How does an antibody hold a surface where charged side chains sit among hydrophobic ones, and helices give way to loops? Burying a charge costs its contact with water, while covering a nonpolar patch calls for a matching shape. That is the problem posed by our target, a DUF982 domain-containing protein from Mesorhizobium.

Here is the target: MRDEQFDVPVTIESERTGRRLSVTRTVQAASLLVDKWPNEKRGPKYRAALKAMMDAMEQRRAVGTARRAFTAAAKEAHVFVREGRR

We start from this antibody Fv: VH: QVQLQQSGAELVRPGTSVKVSCKASGYTFTDYKMQWIKQRPGQGLEWIGVILPEYGYTDYNANFKGKATLTADKSSSIVYMQLSSLTSDDSAVYFCARDALYLQIPADYWGQGTTLTVSS VL: DVVMTQTPLSLPVSLGDQASISCSSSQSLLDVFDDNELHWYLQKPGQSPKLLIYKASNRASGVPDRFSGSGSGTYFTLKISRVEAEDLGVYFCSQGEQRPFTFGGGTKLEIK

Co-folded model of the target and the binder:
């Protein structure tokens, strides 16, 4: 499994406290999806992001495609802030 | 009933490799991730890494990169851990532990442990 | 790596006593989804660890209600309201916030 940098950062935010996290790498995104993502937020976009991220780390999918899938999962979970700088 | 049955104790020489197995039963194997943990006598617990059998996803503690390799056989519901280039520091009890992916309950069931002794 | 510090290292008790074990972390264990990724395990002699408390305060299935967990951020406590013989062993805290996941050094709960 290879750790790759996203083409742009994806910023996510805690719903309760507003704490922000900049997600910049495939292994970082995968660990959030695998370890942290709440069960009630695991819809179709989550499942697509998990698969896309795994495929990208195995070099079967473009990193930019996986990053966009992660963005969609973050929107589905209502934690998305932005892609890119500020 | 959930069970994680690990392979038996190993006595091996330095510089060799060993493969420890963890056979899962009583649950849907591909719905859970599997962690591996090392415990040396009188020492704390050390996380080795994780495997997600459905996808073959693995990640490792940096201290075990190049030392440990995790694989899974979905058809038999077995996770394997191979340890290479063994030294006396590798002598320990090794546990597999599953995490409930859907419920986010970490390490809710543990195997019985596999004792590895590396001696010259 | 997140350093987990447990106190005390040894806790002698009489059966029926209340016991309290503390765990602190070098970084906050509160994740971006507002869960504290702090977990408690009991390892009895010759056995594998058993999950007691996950995400700071949730009792695992089959764990008696005399066990309770509390805390947030960097400081956490496990309490046993009345110690029974089956509770003796080594207690570990662990963090699941940041890889590599790490464990406290353990607290041995033993008879005076």
């Amino acid at each position: 499994m290879r750790d790759e940098q996203f083409d742009v950062p994806v910023t996510i935010e805690s719903e309760r406290t507003g704490r922000r996290l900049s997600v910049t790498r495939t292994v970082q995104a995968a660990s959030l999806l695998v370890d942290k993502w709440p069960n009630e937020k695991r819809g179709p976009k989550y499942r697509a992001a998990l698969k896309a991220m795994m495929d990208a780390m195995e070099q079967r999918r473009a990193v930019g495609t996986a990053r966009r899938a992660f963005t969609a999962a973050a929107k589905e979970a209502h934690v998305f802030v932005r892609e890119g700088r500020r | 009933q959930v069970q994680l049955q690990q392979s038996g104790a190993e006595l091996v020489r330095p510089g060799t490799s060993v493969k420890v197995s963890c056979k899962a039963s009583g649950y849907t194997f591909t719905d859970y991730k599997m962690q591996w943990i090392k415990q040396r006598p009188g020492q704390g617990l050390e996380w080795i890494g994780v495997i997600l059998p459905e996808y073959g996803y693995t990640d490792y503690n940096a201290n075990f990169k190049g030392k440990a390799t995790l694989t899974a056989d979905k058809s038999s519901s077995i996770v394997y851990m191979q340890l290479s280039s063994l030294t006396s520091d590798d002598s320990a009890v090794y546990f597999c532990a599953r995490d409930a992916l859907y419920l986010q309950i970490p390490a809710d069931y543990w195997g019985q442990g596999t004792t590895l002794t590396v001696s010259s | 790596d997140v350093v987990m510090t447990q106190t005390p290292l040894s806790l002698p008790v009489s059966l029926g006593d209340q016991a309290s074990i503390s765990c602190s972390s070098s970084q906050s264990l509160l994740d971006v989804f507002d869960d504290n990724e702090l977990h408690w395990y009991l390892q009895k002699p010759g056995q594998s660890p058993k999950l007691l408390i996950y995400k700071a305060s949730n009792r695992a299935s089959g764990v008696p209600d005399r066990f309770s967990g509390s805390g947030s951020g960097t400081y956490f406590t496990l309490k046993i309201s009345r110690v029974e013989a089956e509770d003796l062993g080594v207690y570990f805290c662990s963090q699941g916030e940041q890889r590599p996941f790490t464990f406290g050094g353990g607290t041995k709960l033993e008879i005076k």

Heavy and light chain residues carry the prefixes H: and L:, target residues carry none, and numbering is sequential along each chain. Every structure and binding outcome here comes from computational prediction rather than measurement. Each design is made from, and compared with, the best so far, which we call the template.

We begin with L to W at position L:30, in CDR-L1. Predicted binding is essentially unchanged, so the template stays. The leucine's backbone hydrogen-bonds to R19, whereas tryptophan lies against R16 and R19, perhaps an even trade.

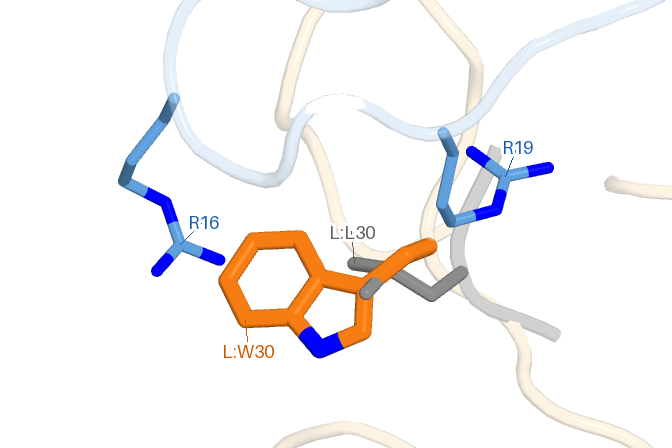
L to W at position L:30 beside R16 and R19, with the old side chain gray, the new one orange and target residues blue. Only one of the repeated predictions is pictured each time, with dashes for its possible hydrogen bonds; a bond that most other predictions lack is treated as absent in the text.

Next door, D to W at position L:31 greatly reduces predicted binding. The aspartate rests against K36, and its backbone bonds to R19. With tryptophan, the model cannot place the antibody reliably. A bulky neutral ring may suit this positive neighborhood less than a small acid does.

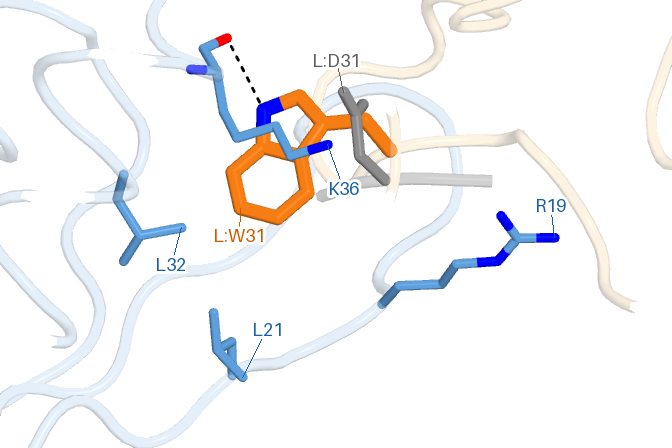
D to W at position L:31, with R19, L21, L32 and K36.

Now we pair Y to R at position H:55 with R to G at position L:99. Predicted binding is sharply reduced. In the template, the CDR-H2 tyrosine covers L50 and M54 on a helix, while the CDR-L3 arginine touches S31 and forms a salt bridge with D35. The new complex is uncertain, and either swap could be responsible.

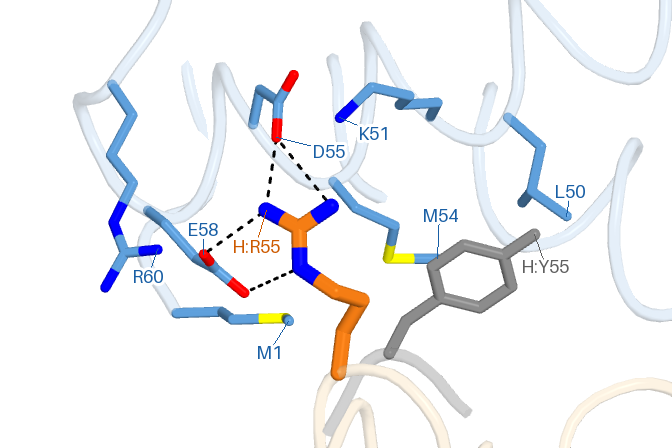
Y to R at position H:55, with target residues including L50, K51 and M54.

Combining D to N at position L:31 with R to A at position L:99 reduces predicted binding. The swaps remove charges that complement K36 and D35, respectively. That may explain why no dependable arrangement emerges, though we cannot separate their effects.

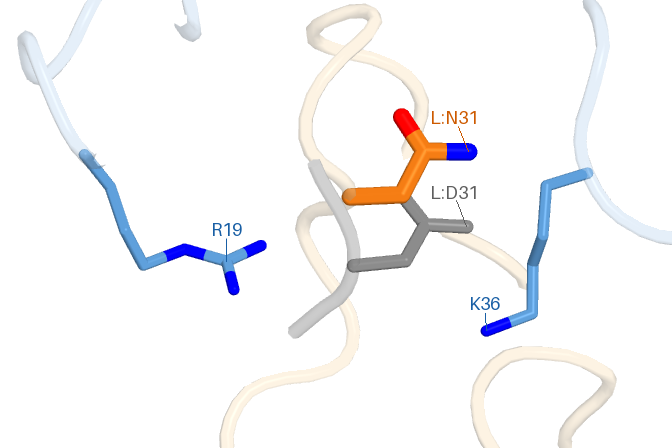
D to N at position L:31, with R19 and K36.

With F to V at position L:33, predicted binding is greatly reduced. This CDR-L1 phenylalanine nestles among K36, W37, P38 and V79. Valine leaves the docking unresolved, probably because it is too short to span that patch.

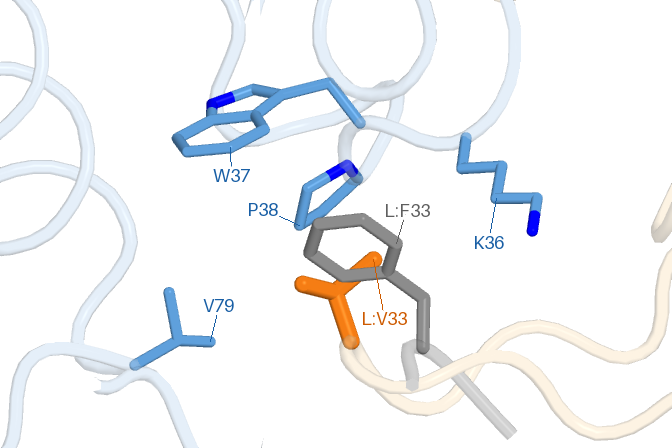
F to V at position L:33, with K36, W37, P38 and V79.

The next design joins L to E at position H:52 with D to N at position L:31, and predicted binding is strongly reduced. The CDR-H2 leucine only grazes V34 and M54. A charge could be costly beside these nonpolar residues, but the acid near K36 is gone too, and there is no trustworthy structure to consult.

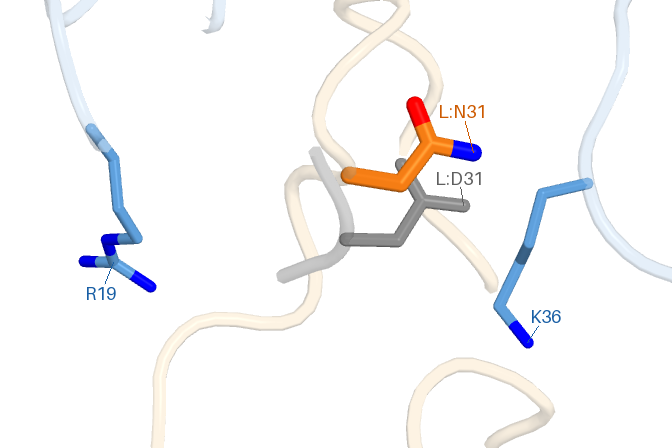
D to N at position L:31, beside R19 and K36.

Take Y to T at position H:55 together with L to Y at position L:30. Predicted binding is greatly reduced, and the binding mode is unclear. Threonine may fall short of L50 and M54, although the swap beside R19 could also contribute.

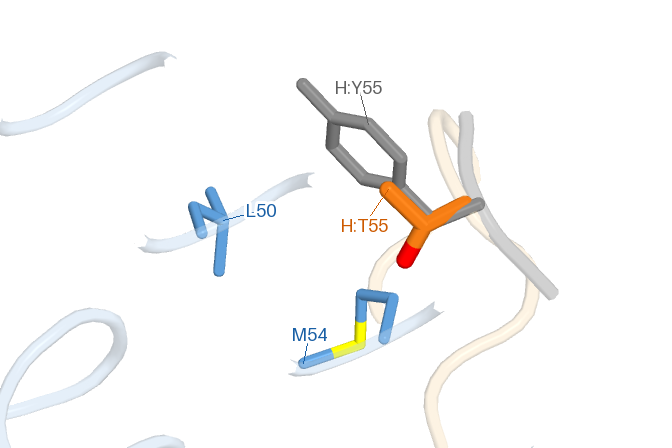
Y to T at position H:55, with L50 and M54.

In CDR-H3, we make Y to F at position H:102 and L to S at position H:103. Predicted binding is improved, and this becomes the template. The tyrosine only brushes N39 and R42, while the phenylalanine's backbone hydrogen-bonds to N39. Serine lightly touches N39, where leucine has no lasting contact. Elsewhere, L:D34 gains a bond to the T17 backbone and L:D31 loses its bond to R19. The pair may let the loops settle differently.

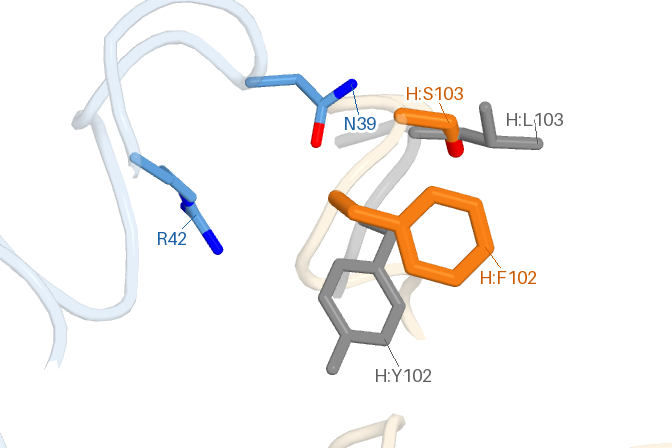
Y to F at position H:102 and L to S at position H:103, with N39 and R42.

On this template, L to H at position L:30 sharply reduces predicted binding. Leucine here both leans on R19 and bonds to it through the backbone, while histidine gives no reliable complex. Since tryptophan is tolerated on the earlier template, polarity seems a likelier cause than size.

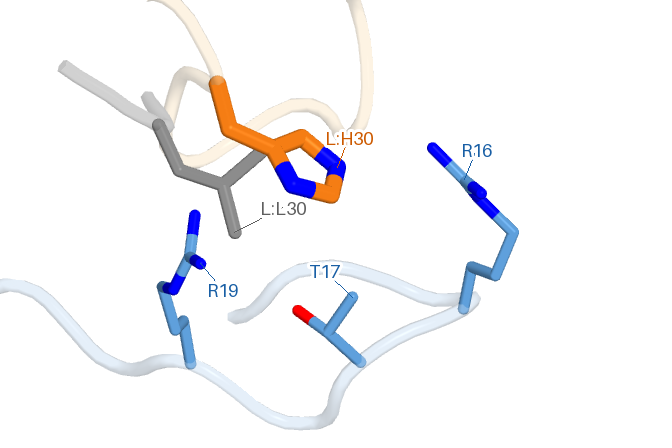
L to H at position L:30, with R16, T17 and R19.

For F to L at position L:33 plus R to W at position L:99, predicted binding is greatly reduced. The design gives up the ring against W37 and P38 along with the charge facing D35, and its placement is uncertain. Hydrophobic bulk apparently cannot stand in for both.

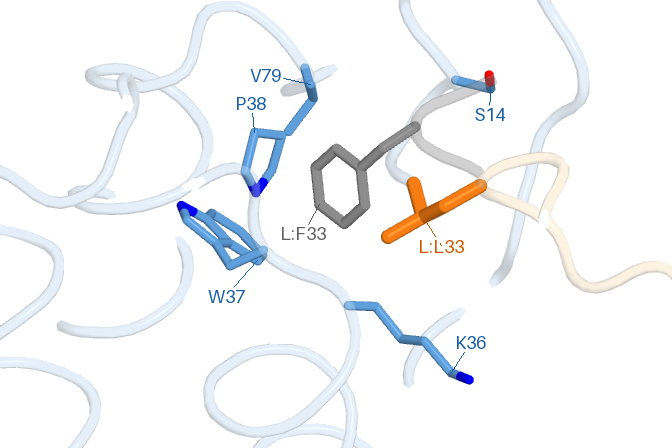
F to L at position L:33, with S14, K36, W37, P38 and V79.

We turn to T to S at position H:58 with D to R at position L:34. Predicted binding is strongly reduced. The threonine has no persistent contact, but the aspartate hydrogen-bonds to S14, T17 and the backbone from E15 through T17. Arginine cannot accept those bonds and would face positive R16. It is the likelier cause, though untested alone, and the new geometry is unresolved.

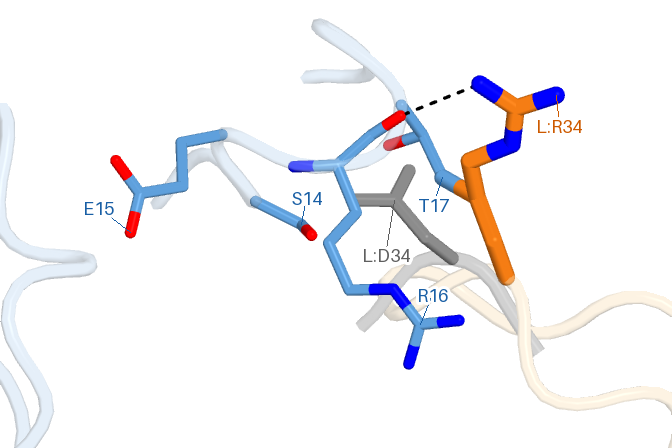
D to R at position L:34, with S14, E15, R16 and T17.

Together, K to H at position H:33 and Y to K at position H:57 greatly reduce predicted binding. The CDR-H1 lysine bonds to the V34 backbone and pairs with D35, while the CDR-H2 tyrosine lies on M1, M54 and M57. No convincing fit emerges. Plausibly, histidine weakens the charge pairing, lysine suits the methionines poorly, or both.

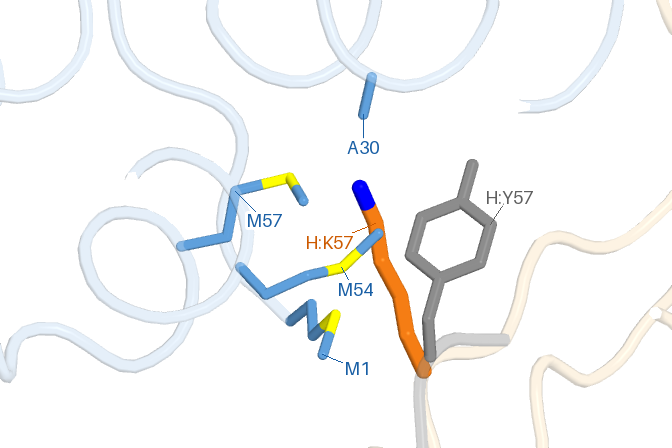
Y to K at position H:57, laid onto the earlier design's pose, with M1, A30, M54 and M57.

Back in CDR-L1, D to Y at position L:35 improves predicted binding, and we carry it forward. The aspartate makes no stable contact, whereas tyrosine reaches P38. Aromatic rings sit well against proline, so the gain probably comes from this added packing.

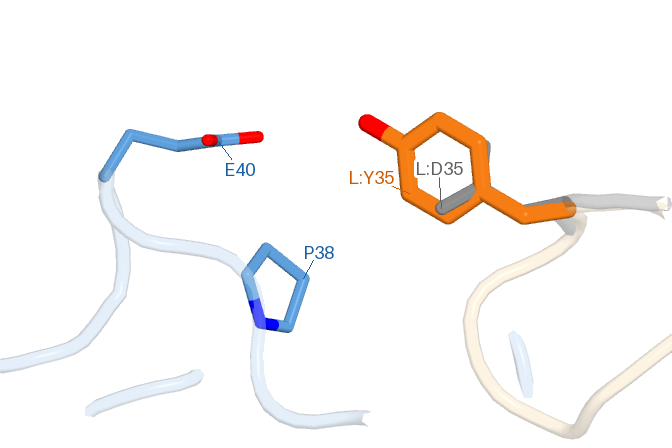
D to Y at position L:35, with P38 and E40.

Now come I to E at position H:105 and E to Q at position L:37. Predicted binding is improved, giving a new template. Position H:105, in CDR-H3, has no sustained target contact either way, and L:37, in CDR-L1, stays against K36. Elsewhere, H:Y55 picks up K51, while H:Q104 loses its packing on P38 and L:F33 on K41. These contacts do not readily explain the gain.

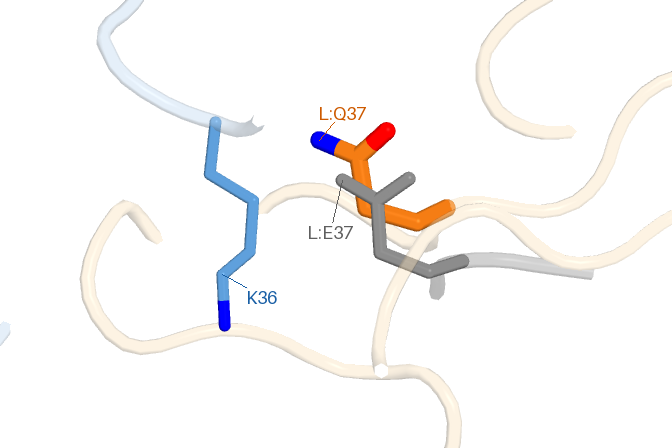
E to Q at position L:37, with K36.

With Y to I at position H:57, predicted binding is greatly reduced. Isoleucine keeps M1 and M54 but trades M57 for E58, while H:Y55 slips off L50 and L:L30 stops packing against R19. The broad ring seems to seat this region as a branched side chain cannot.

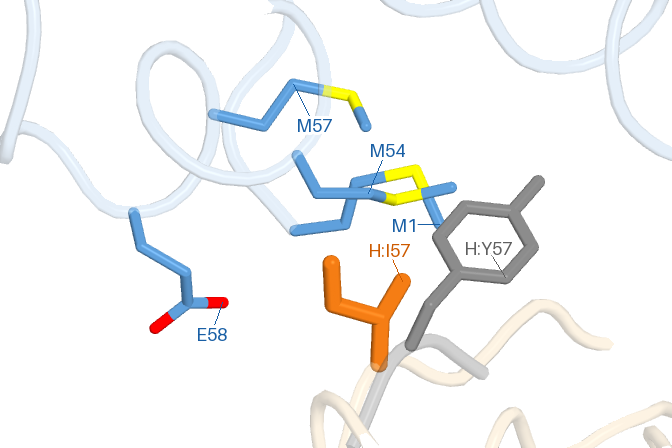
Y to I at position H:57, with M1, M54, M57 and E58.

Pairing S to G at position H:103 with R to Y at position L:99 sharply reduces predicted binding. Glycine turns a glancing contact with N39 into a backbone hydrogen bond. Tyrosine touches and hydrogen-bonds to D35, but the arginine's salt bridge is gone, as is the one between L:E97 and K36. The new contacts apparently fail to repay the lost charge pairs.

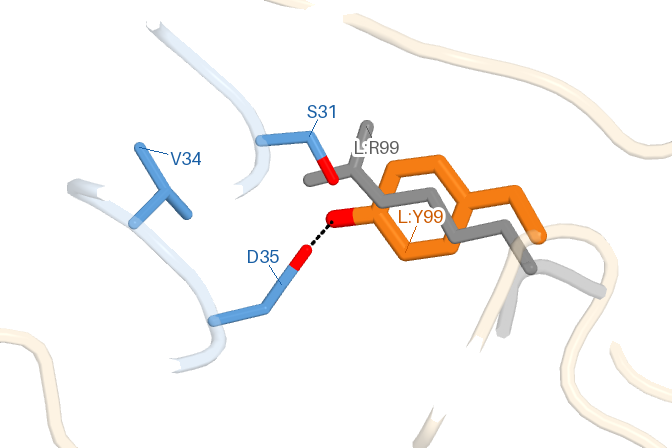
R to Y at position L:99, with S31, V34 and D35.

By itself, R to G at position L:99 reduces predicted binding. Glycine gives up S31 and D35, and H:D59 now sits close to the like-charged D35. Other contacts shift as well, but this suggests that arginine both pairs with the target's acid and offsets a nearby acid on the antibody.

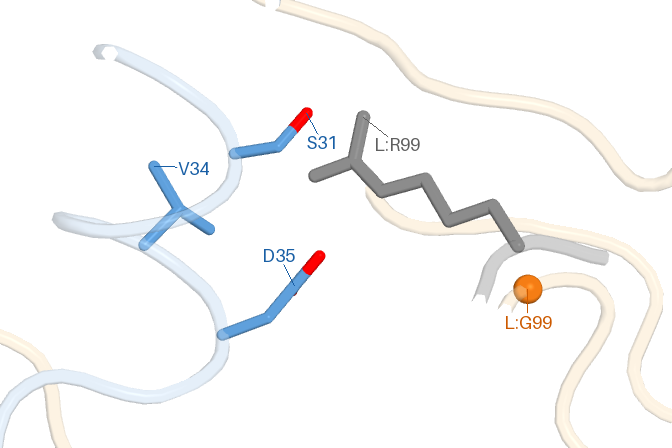
R to G at position L:99, with S31, V34 and D35.

The best design overall carries H:F102, H:S103, H:E105, L:Y35 and L:Q37, and its predicted binding is greatly improved over the start. In its confidently modelled complex, H:F102 lies against Y46 and R47, and L:Y35 also hydrogen-bonds to E40.

Here is its sequence: VH: QVQLQQSGAELVRPGTSVKVSCKASGYTFTDYKMQWIKQRPGQGLEWIGVILPEYGYTDYNANFKGKATLTADKSSSIVYMQLSSLTSDDSAVYFCARDALFSQEPADYWGQGTTLTVSS VL: DVVMTQTPLSLPVSLGDQASISCSSSQSLLDVFDYNQLHWYLQKPGQSPKLLIYKASNRASGVPDRFSGSGSGTYFTLKISRVEAEDLGVYFCSQGEQRPFTFGGGTKLEIK

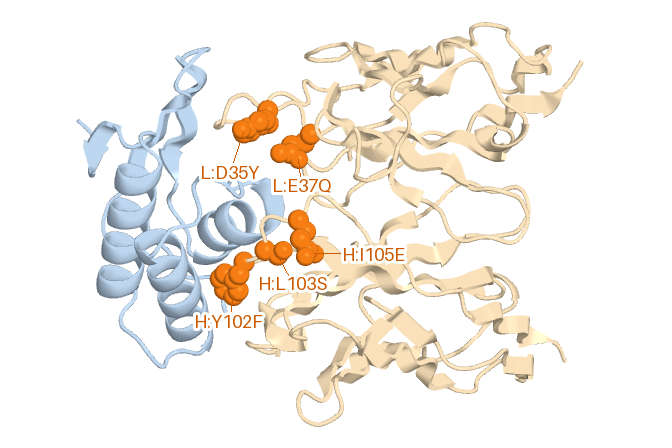
The whole final complex, with the target pale blue, the binder pale orange and side chains that differ from the start as orange spheres.

So what does this target want? The predictions favor aromatic rings on its nonpolar patches: H:Y55 over L50 and M54, H:Y57 among the methionines, and L:F33 and L:Y35 around P38. They favor complementary charges, with H:K33 and L:R99 facing D35, L:D31 and L:E97 near K36, and L:D34 accepting hydrogen bonds along S14 to T17. Among these charges, only L:D31 and L:R99 are tested singly. They also favor H:F102 with H:S103, and H:E105 with L:Q37, each as a pair. They argue against replacing the contacting rings with smaller side chains, removing or reversing the matched charges, and placing tryptophan at L:31 or histidine at L:30. The predicted gains come mostly at positions that begin with little target contact, with the established anchors left in place.